User: The target is a DUF1102 domain-containing protein from Halobacteria, possibly just one domain of it, and the design is a 92-residue minibinder.

Target sequence: MDRRRFLASAAIPVGLTTAGCSLAPGRTVTLQAETERQDEGRQNHAYLVYRHNGEEVRVVGFNQGSFPASLNEEFGLGLFIEYDEATTLESFRFDLRAPPTGEPADIYLATPGGDAWPYLTYGRIGGDGSTRIALADAVDSIDETMFLTTRIDPNSAPAEQIAIDFEMELTARNGPTTYRAATTTTFDVETQEDAQATENTTENSSGELSTLR

Starting binder sequence: GYKIIMAILMMGGKSIPIPFDKEIIKKEMDEDEAVKFNEEKLKEVLPDYEVKLKGHELDEETNILALLIKLRDKKTGEELPPSNLFVKLKKN

Predicted starting complex, target first:
């Protein structure tokens, strides 16, 4: 599917979609992510910041939980969807593949997100080697940040990147709006040596332009 | 210590409740004991598989213990995709 067609679909008048087929026309908004990266000291974080009309709607994040000596060794990856009181999180899906091509890593779900854990689905999907962690229907309101952790254990291919295919659906608490987000991105994995080099560069660049803060 | 409340095995894209005897849910265990007990329980409920524990983590905010598991079919030698056992604990 063409990425331009997806963006053009977001421009289609509301009356042409199944979202909002109630007696009062529903409003479906497709959110665009602004990506942010924080690589300061021994941190490796990436954020998807979803905005509508300049206002932040939700932040989704990825943080490396440990730094392996090599990209063939096990490491941790945290996944989170920040709580926001203006919206209800209805569903989400993380598809993870490390590396994006080659023999996929074994990916385990180490913490299953608090009260959501009985309703999550987790497992290897299809023939493409991705691992899916999803919640198809949030039975109760989630009144806190959704936080999941994974352990990623590479096989024969070093896990220099993680391909991430993310989706979520939110509903506004103060109106008839449904927000939908779909983002495909990659997360760059750092070794202990990479984290050390970033720390040294940050320390040496005081008084110079820094990357993320 | 901890007491086991319930457990769910996530295997092959399915969630499988793991039953425990009444005597077991009354027994107090520390984290290491709970890990060892549940590894042995998995071997009992999955007799056709070799159970390999790859790691564990206890989330102290939720008291959910995760066992990270690889399963291998004993007859065919086929290794399944990664599996998890999640064990809900109660802290005393």
């Amino acid at each position: 599917m063409d990425r331009r067609r997806f963006l053009a679909s977001a421009a289609i008048p509301v009356g042409l979609t199944t979202a909002g087929c109630s007696l009062a026309p529903g409003r479906t908004v497709t959110l665009q992510a602004e990506t942010e990266r924080q690589d300061e000291g021994r941190q490796n974080h990436a954020y998807l910041v979803y905005r509508h009309n300049g206002e932040e709607v939700r932040v989704v994040g990825f943080n490396q939980g440990s730094f392996p000596a090599s990209l063939n060794e096990e490491f941790g990856l945290g996944l989170f969807i920040e709580y926001d009181e203006a919206t209800t999180l209805e569903s989400f899906r993380f598809d993870l593949r490390a590396p994006p091509t080659g023999e996929p890593a074994d990916i385990y779900l180490a913490t299953p997100g608090g009260d959501a854990w009985p309703y999550l689905t987790y497992g290897r999907i299809g023939g493409d080697g991705s691992t899916r962690i999803a919640l198809a229907d949030a039975v109760d309101s989630i009144d806190e940040t959704m936080f999941l952790t994974t352990r990623i254990d590479p096989n024969s291919a070093p896990a220099e990147q993680i391909a991430i295919d993310f989706e979520m659906e939110l509903t506004a608490r103060n109106g008839p709006t449904t927000y939908r987000a779909a983002t495909t991105t990659t997360f760059d994995v750092e070794t202990q040596e990479d984290a050390q080099a970033t720390e040294n560069t940050t320390e040496n660049s005081s008084g110079e332009l820094s990357t993320l803060r | 210590g901890y007491k086991i409340i319930m457990a769910i095995l996530m295997m092959g894209g399915k969630s499988i409740p793991i039953p425990f005897d009444k005597e077991i849910i009354k027994k107090e265990m520390d984290e290491d004991e709970a890990v060892k007990f549940n590894e042995e329980k998995l071997k009992e409920v999955l007799p056709d598989y070799e159970v390999k524990l790859k790691g564990h983590e206890l989330d102290e905010e939720t008291n959910i213990l995760a066992l990270l598991i690889k399963l291998r079919d004993k007859k065919t030698g086929e290794e399944l995709p990664p599996s998890n056992l999640f064990v809900k604990l109660k802290k005393n």

Where does the binder sit?

Advisor: Its strands lie against a site running from the target's Asp106 to Arg124, together with Arg151. That stretch comprises a strand carrying Tyr108, a loop through Pro112, a short helix with Trp117 and Pro118, and another strand carrying Tyr122. All structures and outcomes here are computed by a structural model, so they are plausible but have not been verified by measurement.

User: Each candidate is compared with the parent sequence, meaning the best design so far. Does the L68E candidate bind less well than the starting binder?

Advisor: Yes, it is predicted to bind far less well, so the parent stays. The binder's Leu68, on its fourth strand, rests against the target's Tyr108 and Arg151. With glutamate there, the model finds no reliable bound arrangement. A nearby arginine might seem to invite an acid, but burying a charge is costly, and this spot probably needs nonpolar surface.

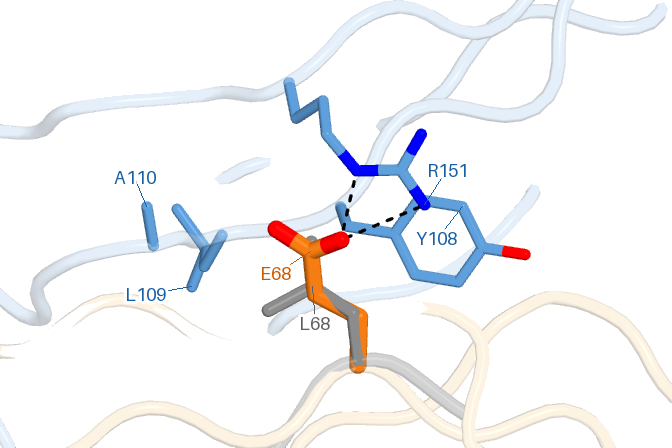
L68E is shown with the old side chain in gray, the new one in orange, and the target's Tyr108, Leu109, Ala110 and Arg151 in blue. Dashes in these pictures mark polar contacts in a single prediction; some don't hold up in repeat predictions, and the text doesn't count them.

User: I only have budget for substitutions that improve binding. Does I64M qualify?

Advisor: It doesn't; predicted binding goes down, and it is dropped. The binder's Ile64, also on the fourth strand, touches the target's Pro112 and Trp117, and so does methionine. The contacts don't explain the loss, though a more flexible side chain may pay more to settle against those rings.

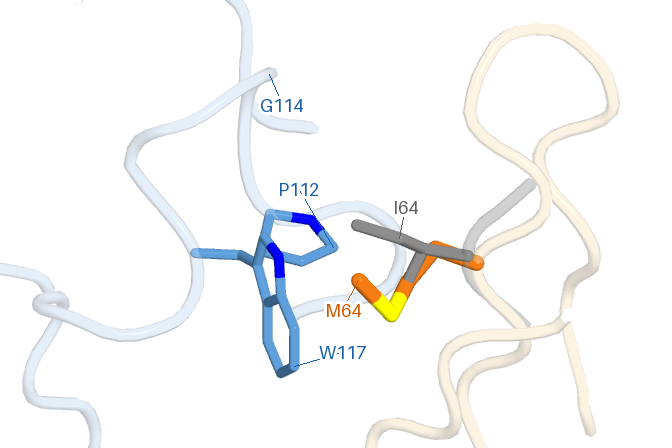
I64M is shown near the target's Pro112, Gly114 and Trp117.

User: I'm worried S15N might wreck binding. Should I be?

Advisor: No, it is predicted to enhance binding, and it enters the parent sequence. Ser15, on the binder's second strand, only grazes the target's Leu120. Asparagine hydrogen-bonds to the backbone of the target's Pro118 and Leu120, apparently because its longer amide side chain reaches groups that serine cannot.

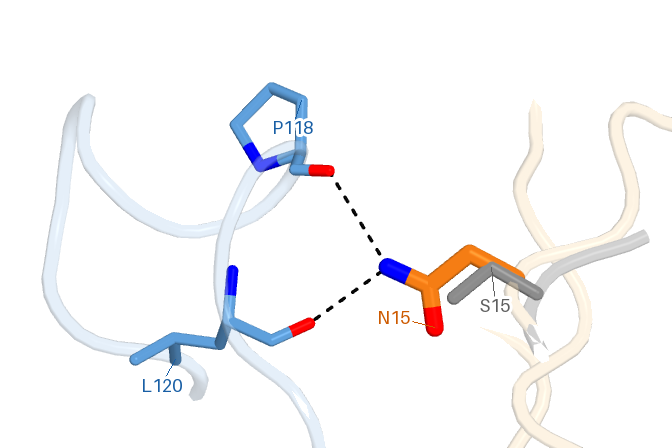
S15N is shown with the target's Pro118 and Leu120.

User: Predict the effect of L68V on complex formation.

Advisor: Complex formation is predicted to be strongly disfavoured, so leucine stays. Its contacts with the target's Tyr108 and Arg151 give way to a complex the model cannot place with confidence. Valine is nonpolar but shorter, which suggests that reach matters here as well as hydrophobicity.

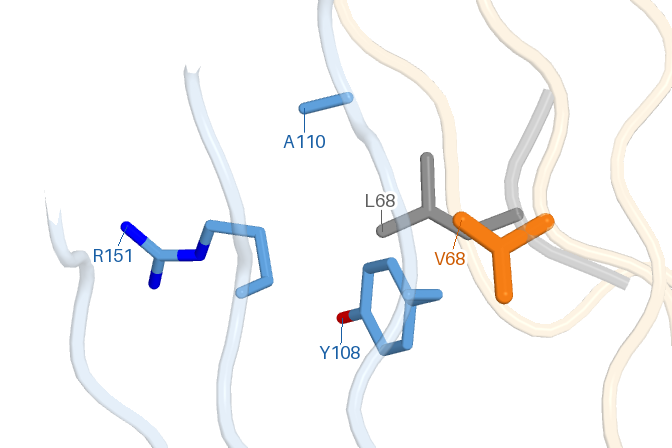
L68V is shown beside the target's Tyr108, Ala110 and Arg151.

User: Does the L68F candidate bind less well than the parent sequence?

Advisor: No, it is predicted to bind better and becomes the new parent. Phenylalanine keeps leucine's contacts with the target's Tyr108 and Arg151 and extends to Ala110. Elsewhere, the binder's Met10 now meets the target's Leu120. A broad nonpolar ring probably covers the patch around Tyr108 more fully, consistent with the losses from a short or charged side chain.

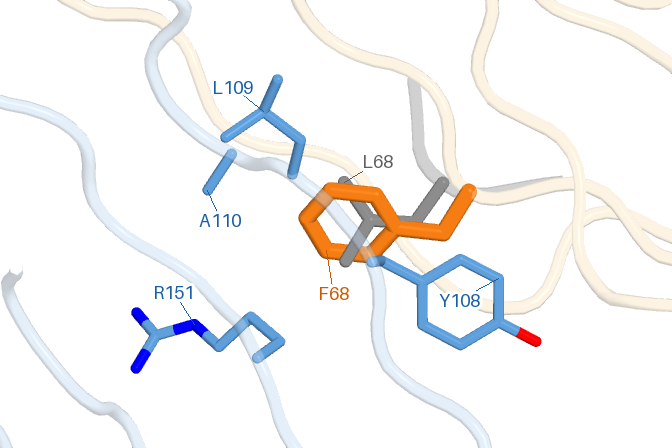
L68F is shown among the target's Tyr108, Leu109, Ala110 and Arg151.

User: Does N84Q earn a place in my budget?

Advisor: It doesn't; predicted binding is about flat, so the parent is unchanged. Asn84, on the binder's fifth strand, hydrogen-bonds to the backbone of the target's Leu109 and nestles against Leu109 and Tyr122. Glutamine does the same, so its extra length seems to add nothing.

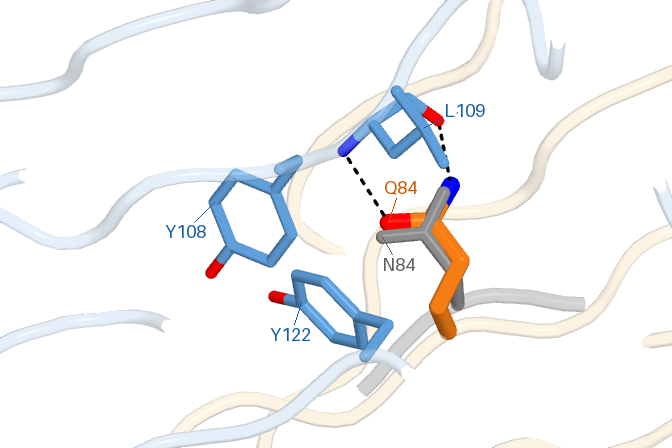
N84Q is shown with the target's Tyr108, Leu109 and Tyr122.

User: Should I worry about N84S?

Advisor: No, binding is expected to improve, and the substitution is carried forward. Serine retains the hydrogen bond to the target's Leu109 backbone and the contact with Tyr122, while giving up the packing against Leu109. The target's Ala110 loses contact with the binder's Glu57 and gains it with the binder's Phe86. Since all three side chains make the hydrogen bond, serine's advantage may be that its small size lets the neighbours settle differently.

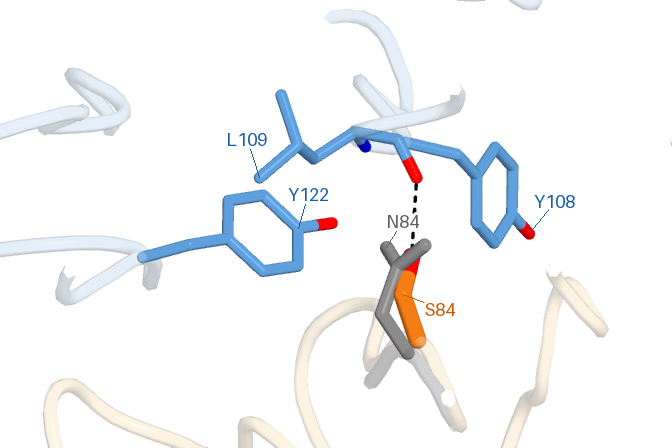
N84S is shown with the target's Tyr108, Leu109 and Tyr122.

User: What does M11V do to complex formation?

Advisor: It is predicted to leave it essentially unaffected, and it is not kept. Met11, on the binder's first strand, only brushes the target's Tyr122, and valine is just as marginal.

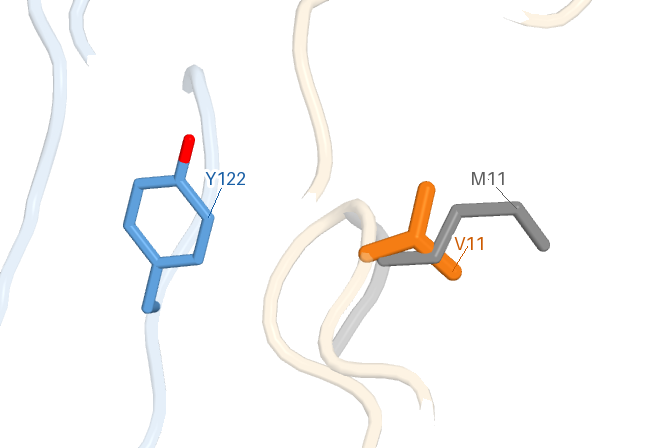
M11V is shown near the target's Tyr122.

User: Does a candidate with M6R, I8M and G12N bind less well than the parent?

Advisor: No, it is predicted to bind about as well, and the parent stands. On the binder's first strand, Arg6 lies against the target's Trp117 as Met6 does, while Met8 keeps Ile8's contact with Trp117 but loses Pro118. In the following loop, Gly12 skims the target's Tyr122 and Gly123, whereas Asn12 hydrogen-bonds to the Arg124 backbone. The binder's Lys70 also gains contact with the target's Tyr108. Gains and losses may cancel, but the individual effects cannot be separated.

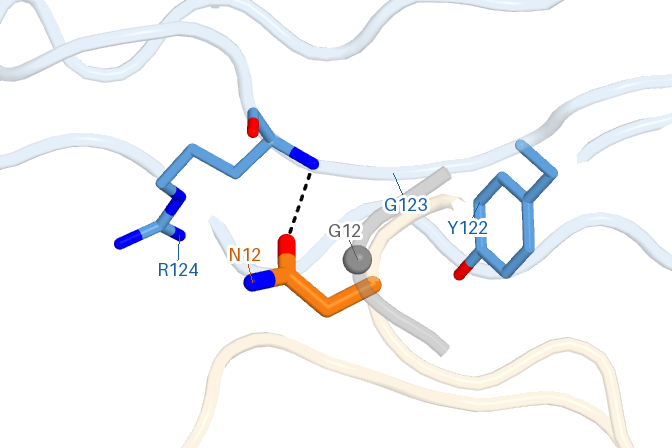
G12N is shown with the target's Tyr122, Gly123 and Arg124.

User: If I only pay for improvements, does M11K qualify?

Advisor: It doesn't; computed binding hardly moves, so Met11 remains. Its faint contact with the target's Tyr122 disappears, and lysine finds no lasting partner. Tolerance of both valine and lysine suggests that this position contributes little to the interface.

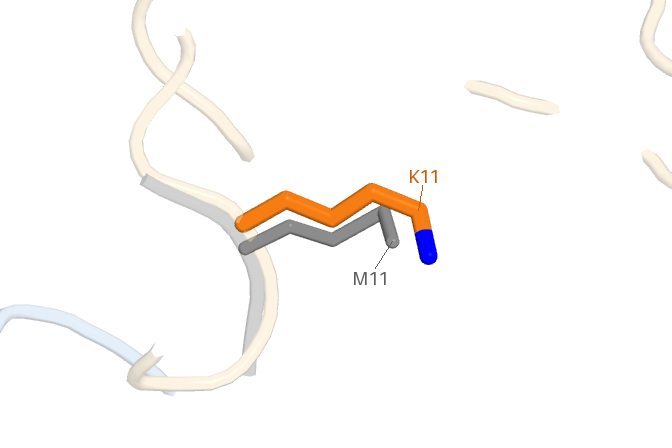
M11K is shown with no target residue close enough to be drawn.

User: Could G55A wreck binding?

Advisor: It seems to leave predicted binding alone, and it is not adopted. Gly55, on the binder's third strand, lies at the fringe of the target's Arg151, and alanine makes no persistent contact with the target. There is apparently little here for a methyl group to gain or disturb.

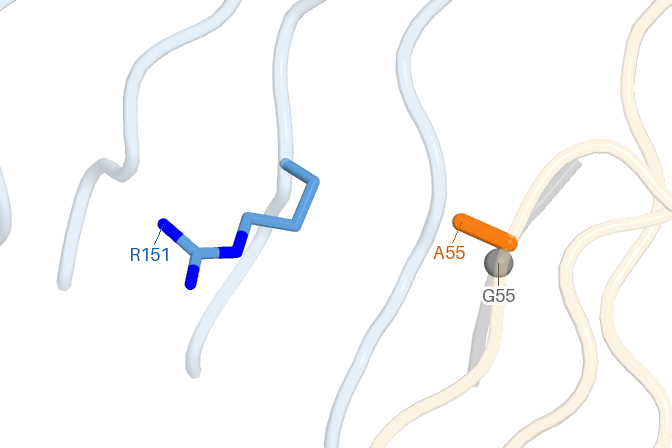
G55A is shown near the target's Arg151.

User: Predict the outcome of M10K, K14V and I64F together.

Advisor: Complex formation is predicted to be favoured, and all three join the parent sequence. Lys10, on the binder's first strand, preserves methionine's contact with the target's Tyr122 and adds hydrogen bonds to the backbone of Trp117 and Leu120. Lysine suits such a spot because its hydrocarbon stem can lie along a ring while its amino group reaches carbonyls. The binder's Val14 lightly touches the target's Tyr122, where Lys14 has no stable contact. The binder's Phe64 covers the target's Pro112 and Trp117, whereas Ile64 by this stage reaches only Trp117. Both Lys10 and Phe64 look helpful, but no single substitution can be credited.

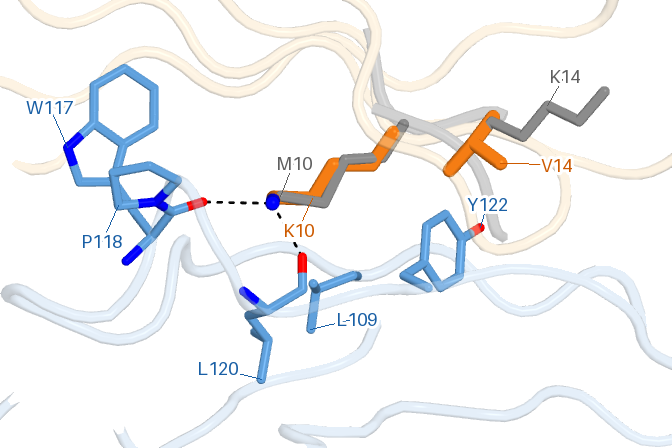
M10K and K14V are shown with the target's Leu109, Trp117, Pro118, Leu120 and Tyr122.

User: Does the candidate with N15T, K70N and S83G bind less well than that parent?

Advisor: Yes, it is predicted to bind less well, so none is retained. The binder's Thr15 merely grazes the target's Leu120, forfeiting asparagine's hydrogen bonds to the Pro118 and Leu120 backbone. On the binder's fourth strand, Lys70 forms a salt bridge with the target's Asp106 and leans on Tyr108; Asn70 hydrogen-bonds to both instead. The binder's Gly83, like Ser83, is only loosely near the target's Tyr108 and Tyr122. The binder's Ile8 also loses the target's Pro118. Losing Asn15 or the salt bridge could plausibly account for the decline, but neither is isolated here.

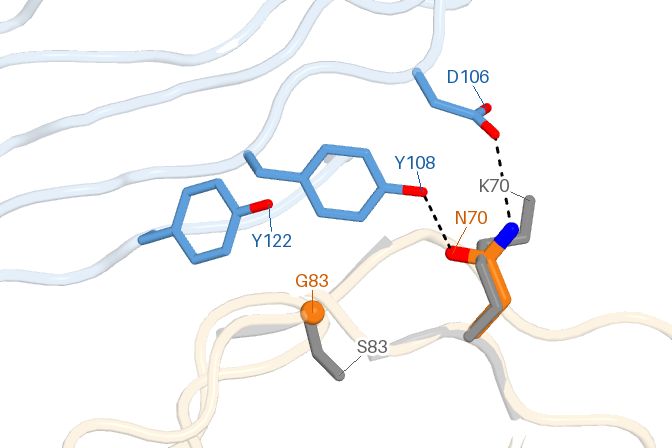
K70N and S83G are shown with the target's Asp106, Tyr108 and Tyr122.

User: Does S83W make my budget?

Advisor: It doesn't; predicted binding drops, so Ser83 stays on the binder's fifth strand. For all its bulk, tryptophan touches the target's Tyr108 and Tyr122 as faintly as serine does. The binder's Gly12 even gains a backbone hydrogen bond with the target's Tyr122, so the contacts leave the decline unexplained.

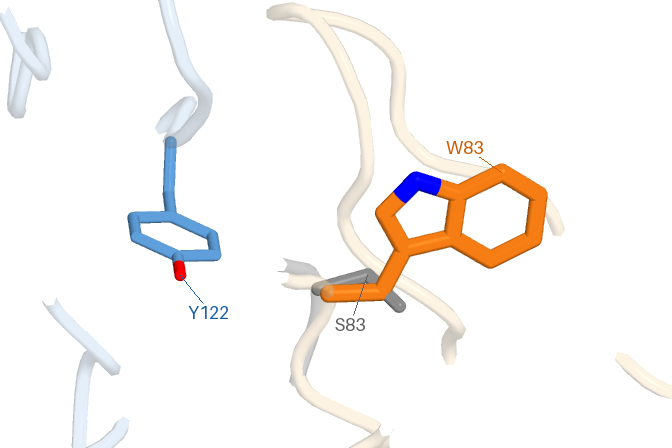
S83W is shown near the target's Tyr122.

User: Should I be worried about combining F64Q, F68Y and P82K?

Advisor: Yes, binding is predicted to worsen sharply, and the parent is kept. In the parent, the binder's Phe64 covers the target's Pro112 and Trp117, Phe68 covers Tyr108, Ala110 and Arg151, and Pro82, in a loop, sits against Asp106 and Tyr108. The candidate yields no trustworthy complex to compare. Each substitution brings a polar or charged group into a nonpolar side chain's place, which may be the trouble, but their shares are unknown.

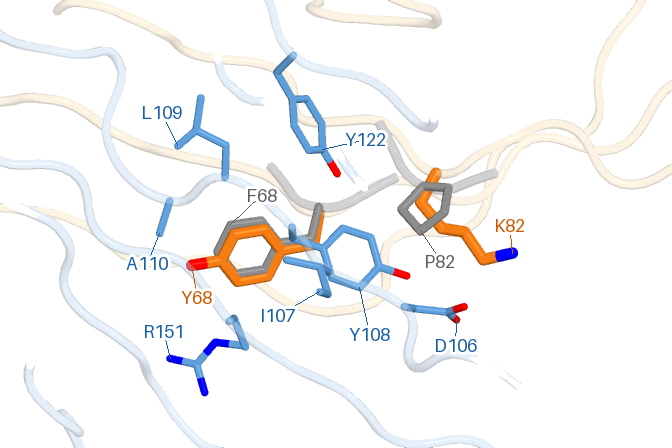
P82K and F68Y are shown with target residues including Asp106, Tyr108, Ala110 and Arg151.

User: Which design comes out best overall?

Advisor: The one carrying M10K, K14V, S15N, I64F, L68F and N84S. It is predicted to bind far better than the starting binder, with a confidently modelled interface.

Final binder sequence: GYKIIMAILKMGGVNIPIPFDKEIIKKEMDEDEAVKFNEEKLKEVLPDYEVKLKGHELDEETNFLALFIKLRDKKTGEELPPSSLFVKLKKN

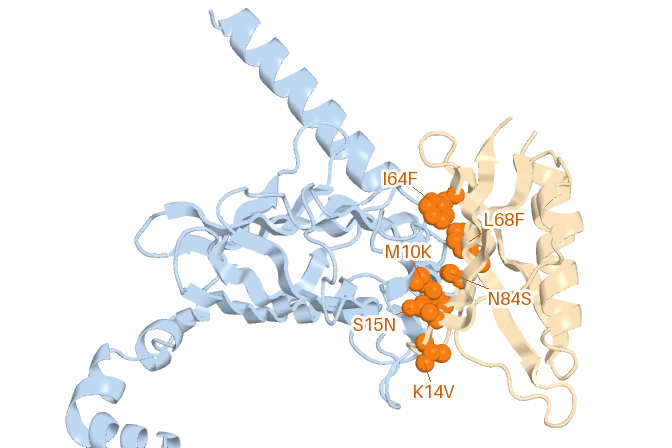
The whole final complex is shown with the target in pale blue, the binder in pale orange, and the side chains that differ from the start as orange spheres.

User: So what does this target want from a binder?

Advisor: The predictions favour nonpolar cover for two patches. The target's Tyr108, Ala110 and Arg151 are best served by phenylalanine at binder position 68, with Ala66 and Pro82 alongside. The target's Trp117 is met by the binder's Met6, Ile8, Phe64, Phe86 and Lys88, with the two phenylalanines also covering Pro112.

They also favour polar side chains that reach the target's backbone: Asn15 for Pro118 and Leu120, and a small Ser84 for Leu109. Lys10, bonding to Trp117 and Leu120, and Lys70, pairing with Asp106, fit the best design too, although their support, like that for Phe64, comes from combined substitutions.

The predictions argue against glutamate or valine at binder position 68, methionine at 64 and tryptophan at 83, and against making 64, 68 and 82 more polar together. The substitutions tried at the peripheral positions 11 and 55 make little predicted difference.